# Mutating a minibinder against a fungal DUF1687 protein

The target is a DUF1687-domain-containing protein from Sordariomycetes, possibly one domain of a longer chain. Its site combines a helical face, strand residues and several loops.

Target sequence: MFRFHKPMDIITLFHKAASPASMRVAAVLRQASAAASEADSRRPEFKLEVTEEAPTADQFHTILAYAGTAHIPSIIKGATTEKDALKKFQENVGSFERPVVVDWNNGKVHAGDSESEILKMLGALPKEA

Starting binder, 63 residues: SLSLKEHAERFLERHPHLRDLFDEFVRENGLEAELENEGVPDPEGTFREMRSGFMERFVRRPQ

The predicted pose of the binder on its target:
């Protein structure tokens, strides 16, 4: 028998408070998190983590794997392959461009400030029933 | 339908860099026998719970 049943999905915003785009993304996510926590909400709850810390190397690798090759330049400017992105991040953690929204449990990443893409990601969270 | 072990294998095929961490998670939680149990009633749901537990540890690693 597992003791891990029913953990909430975790969504991380890798945030940059100096960035107006990142502030808008944070506002969207905080508002969605608050709405999902209401007693009569039909949206699944999720745990929102907002951090200005860089991802760990393994977290970054996972982010790249989730994003896929086509989206690597949005995460690490100037990199087009996973190998190049990993090397560039190792050499300079600041090359990681924020904001980046990660849904760890469902394998989704959005690098940017698109409210519609973020809401699509949240609408795809597993529902009750 | 896939067994619990097959779900874990597919996850690690997509994320080979997580194999050592996942194997450590399995060992630390005594899950080796469960992964080999072909009689798990809901293998997909059980793996989802196992993966969620792994992700919580992975995302919230202590300093």
């Amino acid at each position: 028998m597992f003791r891990f049943h029913k953990p909430m999905d975790i969504i991380t915003l890798f945030h940059k408070a100096a960035s107006p785009a990142s502030m808008r993304v944070a506002a969207v996510l905080r508002q969605a998190s608050a709405a999902a926590s209401e007693a009569d909400s039909r949206r699944p709850e999720f745990k929102l983590e907002v951090t200005e810390e860089a991802p760990t190397a393994d977290q970054f690798h996972t982010i790249l794997a989730y994003a896929g090759t086509a989206h690597i330049p949005s995460i690490i400017k100037g990199a087009t392959t996973e190998k190049d992105a990993l090397k560039k991040f190792q050499e300079n953690v600041g090359s990681f461009e924020r904001p980046v929204v990660v849904d760890w449990n469902n394998g989704k990443v959005h690098a940017g400030d698109s409210e519609s893409e973020i809401l699509k990601m949240l609408g795809a969270l597993p529902k009750e029933a | 339908s896939l067994s619990l072990k097959e779900h874990a294998e597919r996850f690690l095929e997509r994320h080979p860099h997580l194999r050592d961490l996942f194997d450590e998670f399995v060992r630390e939680n005594g899950l080796e026998a469960e992964l080999e149990n072909e009689g798990v009633p809901d293998p997909e749901g059980t793996f989802r719970e196992m993966r969620s537990g792994f992700m919580e540890r992975f995302v919230r690693r202590p300093q």

The target's helical face runs from Asp58 to Tyr66, Ile10 lies on a strand, and loops carry Phe2, Phe4, Trp104 and Asn105. All mutations are in the binder. Every structure and binding effect here is computed, and none is measured.

## E49R and M55H

In the binder's fourth helix, Glu49 grazes target Phe2 and Phe4, while Met55 rests against target Trp104. The paired mutations are predicted to hurt binding severely. No reliable complex emerges. Histidine may suit the tryptophan less well than flexible, nonpolar methionine, but the charge reversal could also be responsible.

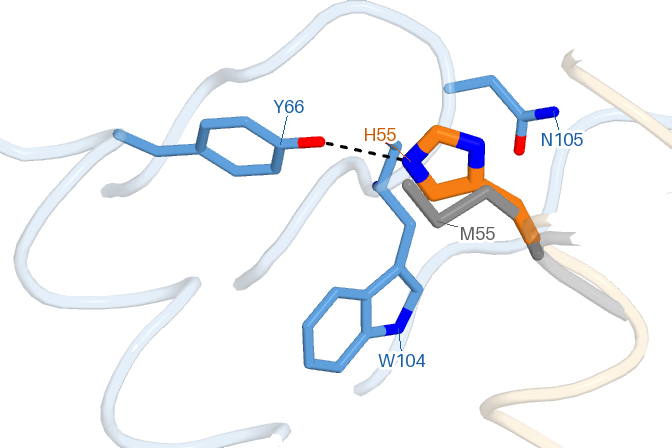
M55H near target Tyr66, Trp104 and Asn105, with the old side chain gray, the new one orange and target residues blue. Here and below, any dashes link polar atoms that lie close in one sampled model; the discussion ignores those that don't recur across predictions.

## M50K, V59L and R60L

Binder Met50 touches target Phe2, and binder Val59 meets target Ile10 and Trp104 while its backbone hydrogen-bonds to target Gln59. Binder Arg60 forms a salt bridge with target Glu49, close to the target's like-charged Lys47. The computed verdict is detrimental. The candidate's placement is uncertain; putting a charge against Phe2 and removing the salt bridge are both plausible costs.

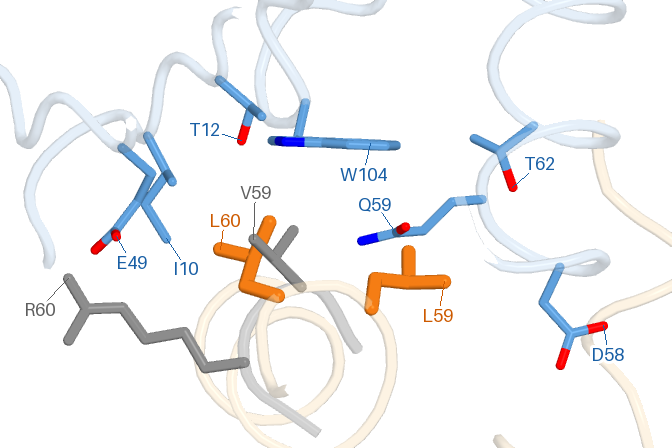
V59L and R60L near target Ile10, Glu49, Gln59 and Trp104.

## H17Y, E49K and M50N

Binder His17, in the second helix, lies against target His61 and hydrogen-bonds to the side chain and backbone of target Thr62. Binder Glu49 and Met50 sit by target Phe2. Following these mutations, predicted binding is far poorer than for the starting design. No dependable arrangement is found. Tyrosine may be too long here, and asparagine offers phenylalanine little nonpolar surface.

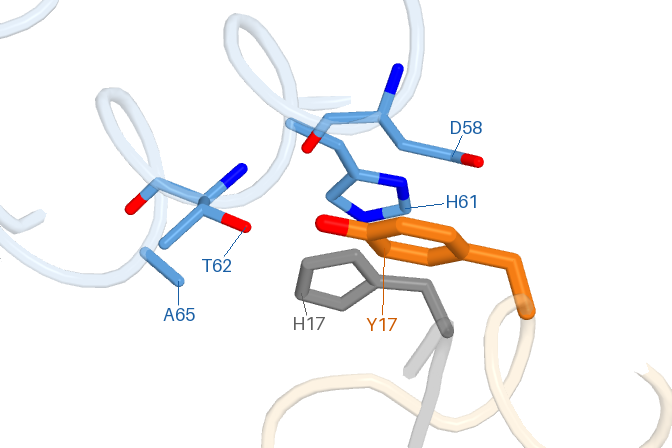
H17Y, with the designs superimposed, near target His61, Thr62 and Ala65.

## H17V and R61Q

This candidate also replaces binder His17, along with loop residue Arg61, which only brushes target Thr56. With both mutations, recognition is expected to improve, making this the best design so far.

Val17 nestles against target His61, Thr62 and Ala65, and binder Gln61 has no lasting contact. Binder Leu18 gains target Thr62 and binder Met55 gains target Asn105, while binder Arg51 loses its hydrogen bond to Asn105. Nonpolar packing may compensate for the missing histidine bonds, although neither mutation is isolated.

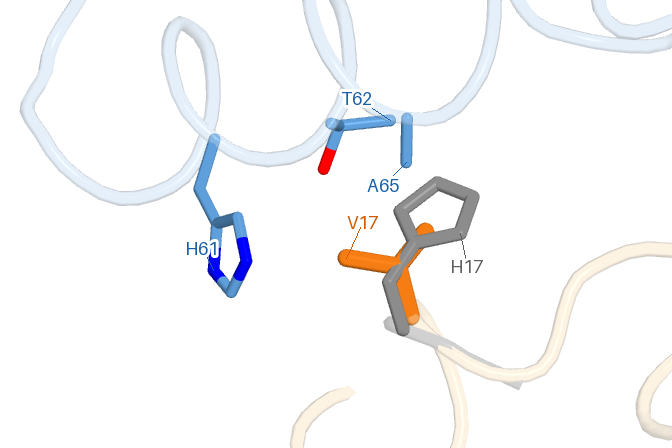
H17V, with the designs superimposed, near target His61, Thr62 and Ala65.

## F11Y, L18E and L31F

Binder Phe11, in the first helix, skims target Asn105; Leu18 touches target Thr62; and Leu31, in the third helix, touches target Phe2. Changing all three seems, in the model, to damage binding badly. No credible complex remains to inspect. Glutamate may be costly to bury where leucine sat, or the altered rings may disturb the binder's own packing.

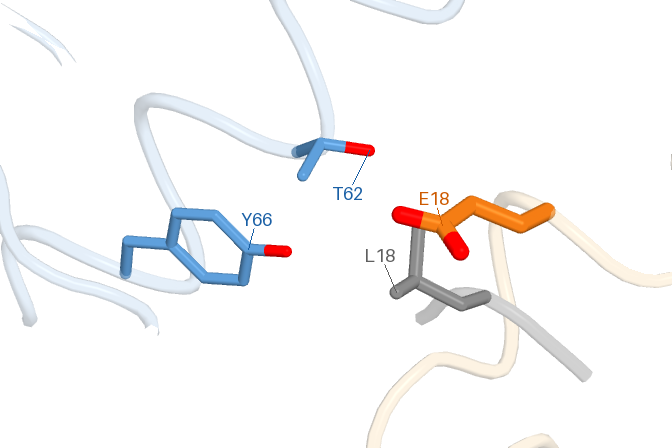
L18E near target Thr62 and Tyr66.

## F11I and L31A

Here binder Phe11, at the fringe of target Asn105, and Leu31, against target Phe2, both become smaller. The predicted effect is strongly detrimental, and the binder cannot be placed reliably. Such modest contacts hardly explain this, so the mutations may leave cavities within the binder.

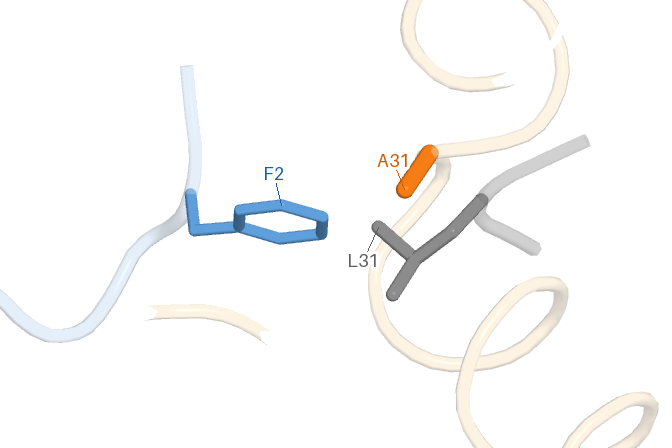
L31A beside target Phe2.

## M55W and E56R

Binder Met55 contacts target Trp104 and Asn105, while binder Glu56 touches target Ile10 and pairs with target Lys47. After these mutations, the target is expected to be bound much more weakly. The geometry is unresolved, but arginine would turn attraction to Lys47 into repulsion, and tryptophan may crowd the loop.

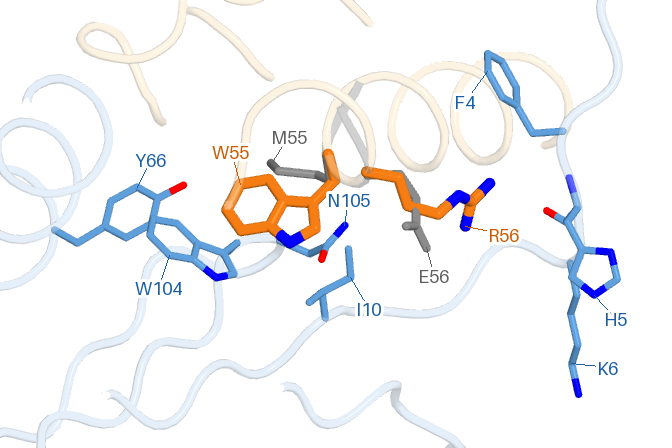
M55W and E56R, with the designs superimposed, near target Ile10, Trp104 and Asn105.

## L31R, E49Y and F58Y

Binder Leu31 meets target Phe2, and binder Glu49 now meets target Phe4. Binder Phe58 lies among target Asp58, Gln59, Thr62 and Trp104, with a backbone hydrogen bond to Gln59. Should all three change, predicted recognition deteriorates sharply. No convincing complex results. A charge at position 31 or a hydroxyl on the enclosed ring could each be unfavorable.

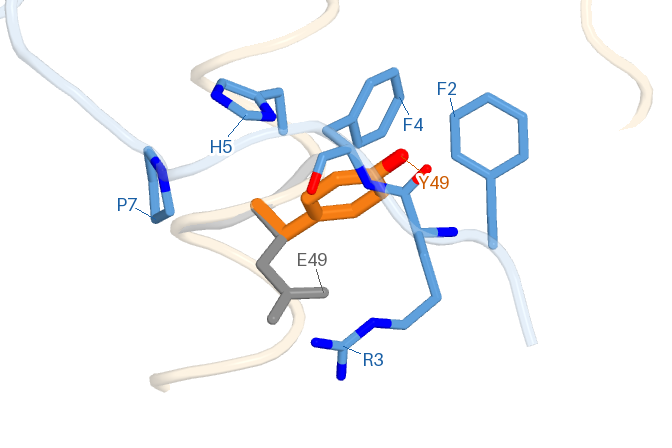
E49Y, with the designs superimposed, near target Phe2, Phe4 and Pro7.

## F58Y and V59L

Binder Phe58 and Val59 both touch target Trp104 and bond through their backbones to target Gln59; Val59 also reaches target Ile10. Enlarging both is predicted to hurt binding greatly. Again the placement is unreliable. F58Y is common to this candidate and the previous one, suggesting, without proving, that its hydroxyl is poorly accommodated.

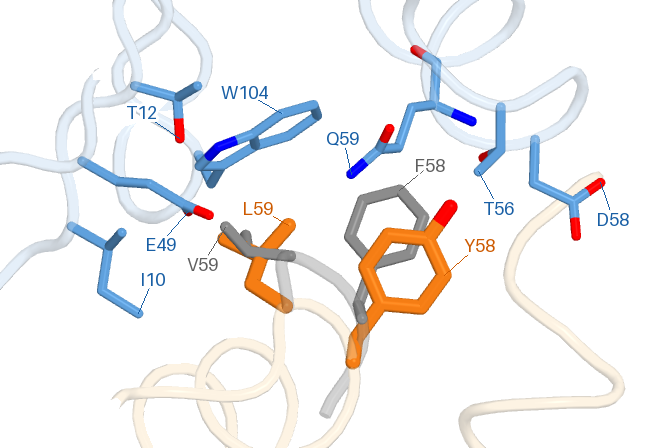
F58Y and V59L near target Ile10, Asp58, Gln59 and Trp104.

## E34A and R51M

Binder Glu34, in the third helix, only grazes target Phe2, as binder Arg51 does target Asn105. The computed verdict is inconsequential, and the best design so far is retained. Ala34 has no persistent contact, Met51 still brushes Asn105, and binder Glu49 picks up target Pro7. Both old side chains probably contribute little in this setting.

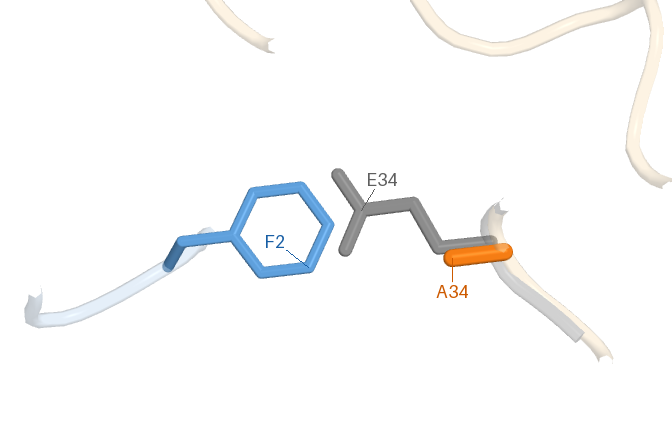
E34A near target Phe2.

## H15L and E34D

Binder His15 sits in a loop against target Tyr66, and binder Glu34 remains at the edge of target Phe2. Following these mutations, predicted binding surpasses that of the best design so far, and both are carried forward.

Leu15 keeps the Tyr66 contact, which binder Val17 now shares. Asp34 has no stable partner, and binder Leu31 loses Phe2. Since position 34 earlier appears tolerant, leucine's nonpolar fit against the ring is the likelier explanation.

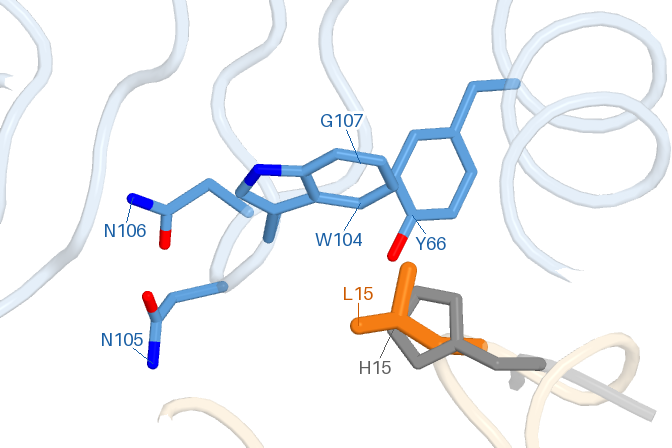
H15L near target Tyr66, Trp104 and Asn105.

## V17H and T46A

Binder Val17 now touches target Thr62, Ala65 and Tyr66, whereas Thr46, in the fourth helix, has no consistent partner. With these mutations, recognition is expected to improve, giving a new best design so far.

The restored His17 regains target His61 and both hydrogen bonds to Thr62, while Ala46 meets target Phe2. Binder Arg14, Leu15 and Glu49 gain target Tyr66, Thr62 and Met1 respectively, and binder Met55 loses target Asn105. Histidine may work better beside Leu15, or small alanine may let Phe2 approach. Valine is therefore not necessarily the source of the earlier gain.

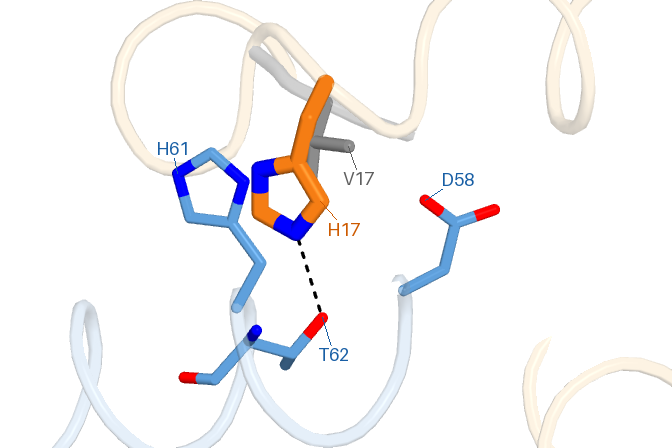
V17H, with the designs superimposed, near target Asp58, His61 and Thr62.

## R51K, M55I and V59L

Binder Arg51 once more hydrogen-bonds to the backbone of target Asn105. Binder Met55 and Val59 touch target Trp104, with Val59 also meeting target Ile10 and bonding to target Gln59. The trio is predicted to help binding and becomes the best design so far.

Lys51 preserves its bond, Ile55 spans Trp104 and Asn105, and Leu59 packs against Ile10, Gln59 and Trp104. Binder Gln63 gains target Thr56. Binder positions 58 and 59 lose their backbone bonds to Gln59, and Phe58 loses target Thr62, so better aliphatic packing may outweigh those losses. V59L is evidently tolerated here, pointing suspicion at its companions in earlier candidates.

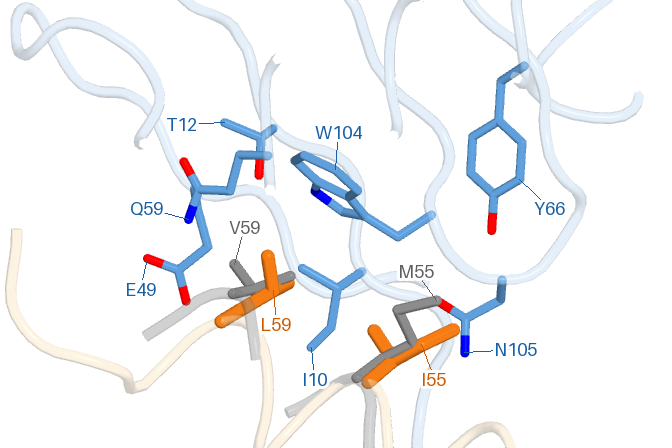
M55I and V59L near target Ile10, Gln59, Trp104 and Asn105.

## R14F and L15Q

Binder Arg14, ending the first helix, leans on target Tyr66, and Leu15 touches both Tyr66 and target Thr62. The computed effect is detrimental. Phe14 merely skims target Ala65, and binder Leu18 loses its contact with target Asp58. Gln15 keeps Tyr66 and hydrogen-bonds to Thr62, but that bond apparently cannot offset the reduced packing.

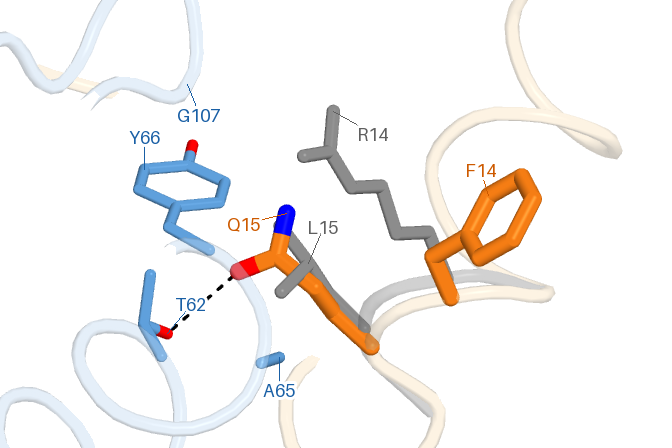
R14F and L15Q near target Thr62, Ala65 and Tyr66.

## F58P, L59N and Q63R

Binder Phe58 and Leu59 together cover target Ile10, Asp58, Gln59 and Trp104, while binder Gln63 rests on target Thr56. After these mutations, expected binding falls far below that of the best design so far.

The binder shifts, Pro58 and Asn59 make no lasting contacts, and Arg63 touches the target only lightly. New interactions, including a salt bridge from binder Arg48 to target Asp9, do not rescue it. Losing two hydrophobic anchors is the probable cause, and proline may also distort the helix.

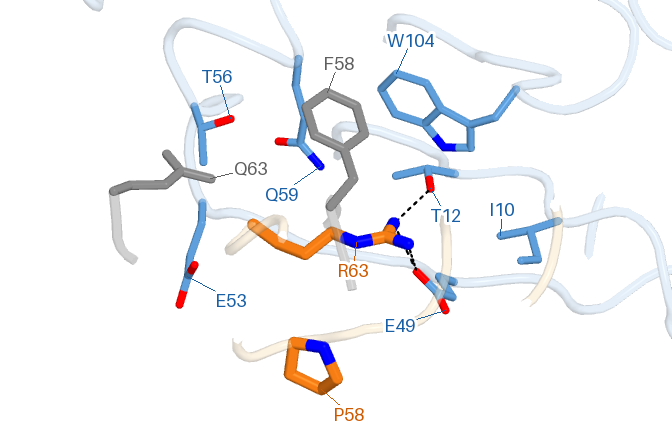
F58P and Q63R, with the designs superimposed, near target Thr56, Gln59 and Trp104.

## L18N and F58W

Binder Leu18 touches target Asp58, as does binder Phe58, which also meets target Gln59 and Trp104. With both replaced, predicted recognition deteriorates greatly. Asn18 only brushes target Asp58 and Thr62, while Trp58 keeps the old contacts, adds Thr62 and hydrogen-bonds to Asp58. The contacts do not explain so large a decline; the larger ring may strain the fit, or asparagine may weaken the binder's packing.

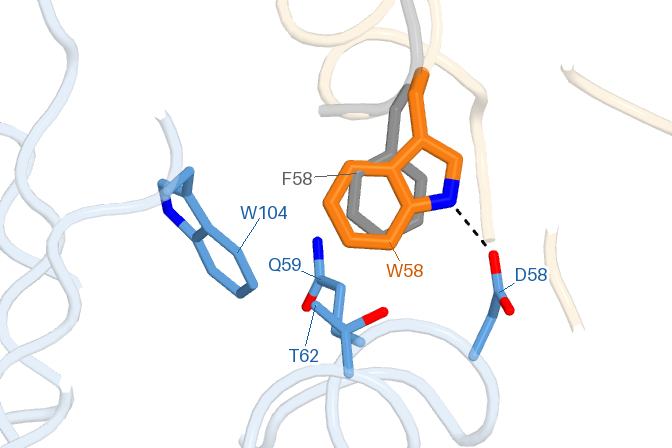
F58W near target Asp58, Gln59, Thr62 and Trp104.

## What the target wants from a binder

The best design overall is the candidate that adds R51K, M55I and V59L. It also carries H15L, E34D, T46A and R61Q, with His17 restored, and is predicted to bind far better than the start, through a confidently modelled interface.

Final binder: SLSLKEHAERFLERLPHLRDLFDEFVRENGLEADLENEGVPDPEGAFREMKSGFIERFLRQPQ

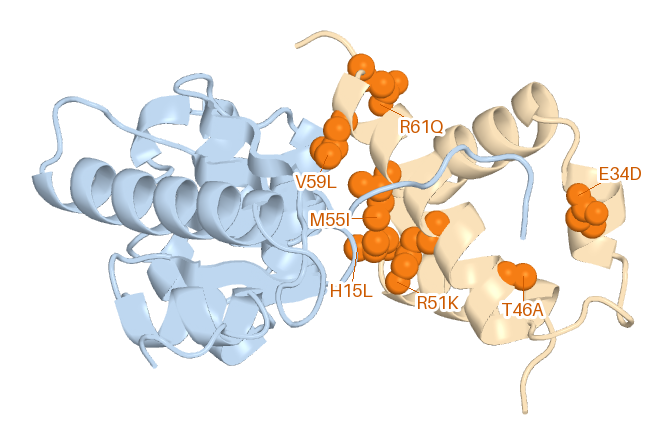
The final complex, with the target pale blue, the binder pale orange and side chains differing from the start as orange spheres.

The predictions favor a hydrophobic cluster of binder Ile55, Phe58 and Leu59 around target Trp104, extending to Ile10 and Gln59. On the target's helical face, they favor binder Arg14 and Leu15 against Tyr66, Leu18 beside Asp58, and His17 hydrogen-bonding to Thr62, although valine also serves at position 17. Target Phe2 and Phe4 are met by largely nonpolar binder residues, including Phe25, Leu31, Ala46 and Met50. Binder Lys51 and Ser52 supply hydrogen bonds to target Asn105, and in the final model binder Asp34 pairs with target Arg3.

The predictions disfavor polar replacements at binder positions 18, 50 and 59, aromatic rings at 55, reversed charges at 49 and 56, and every tested substitute for Phe11, Leu31 or Phe58. Because mutations always arrive in groups, these warnings are inferences. Overall, the models favor close nonpolar packing, and an added hydrogen bond does not reliably compensate for disturbing it.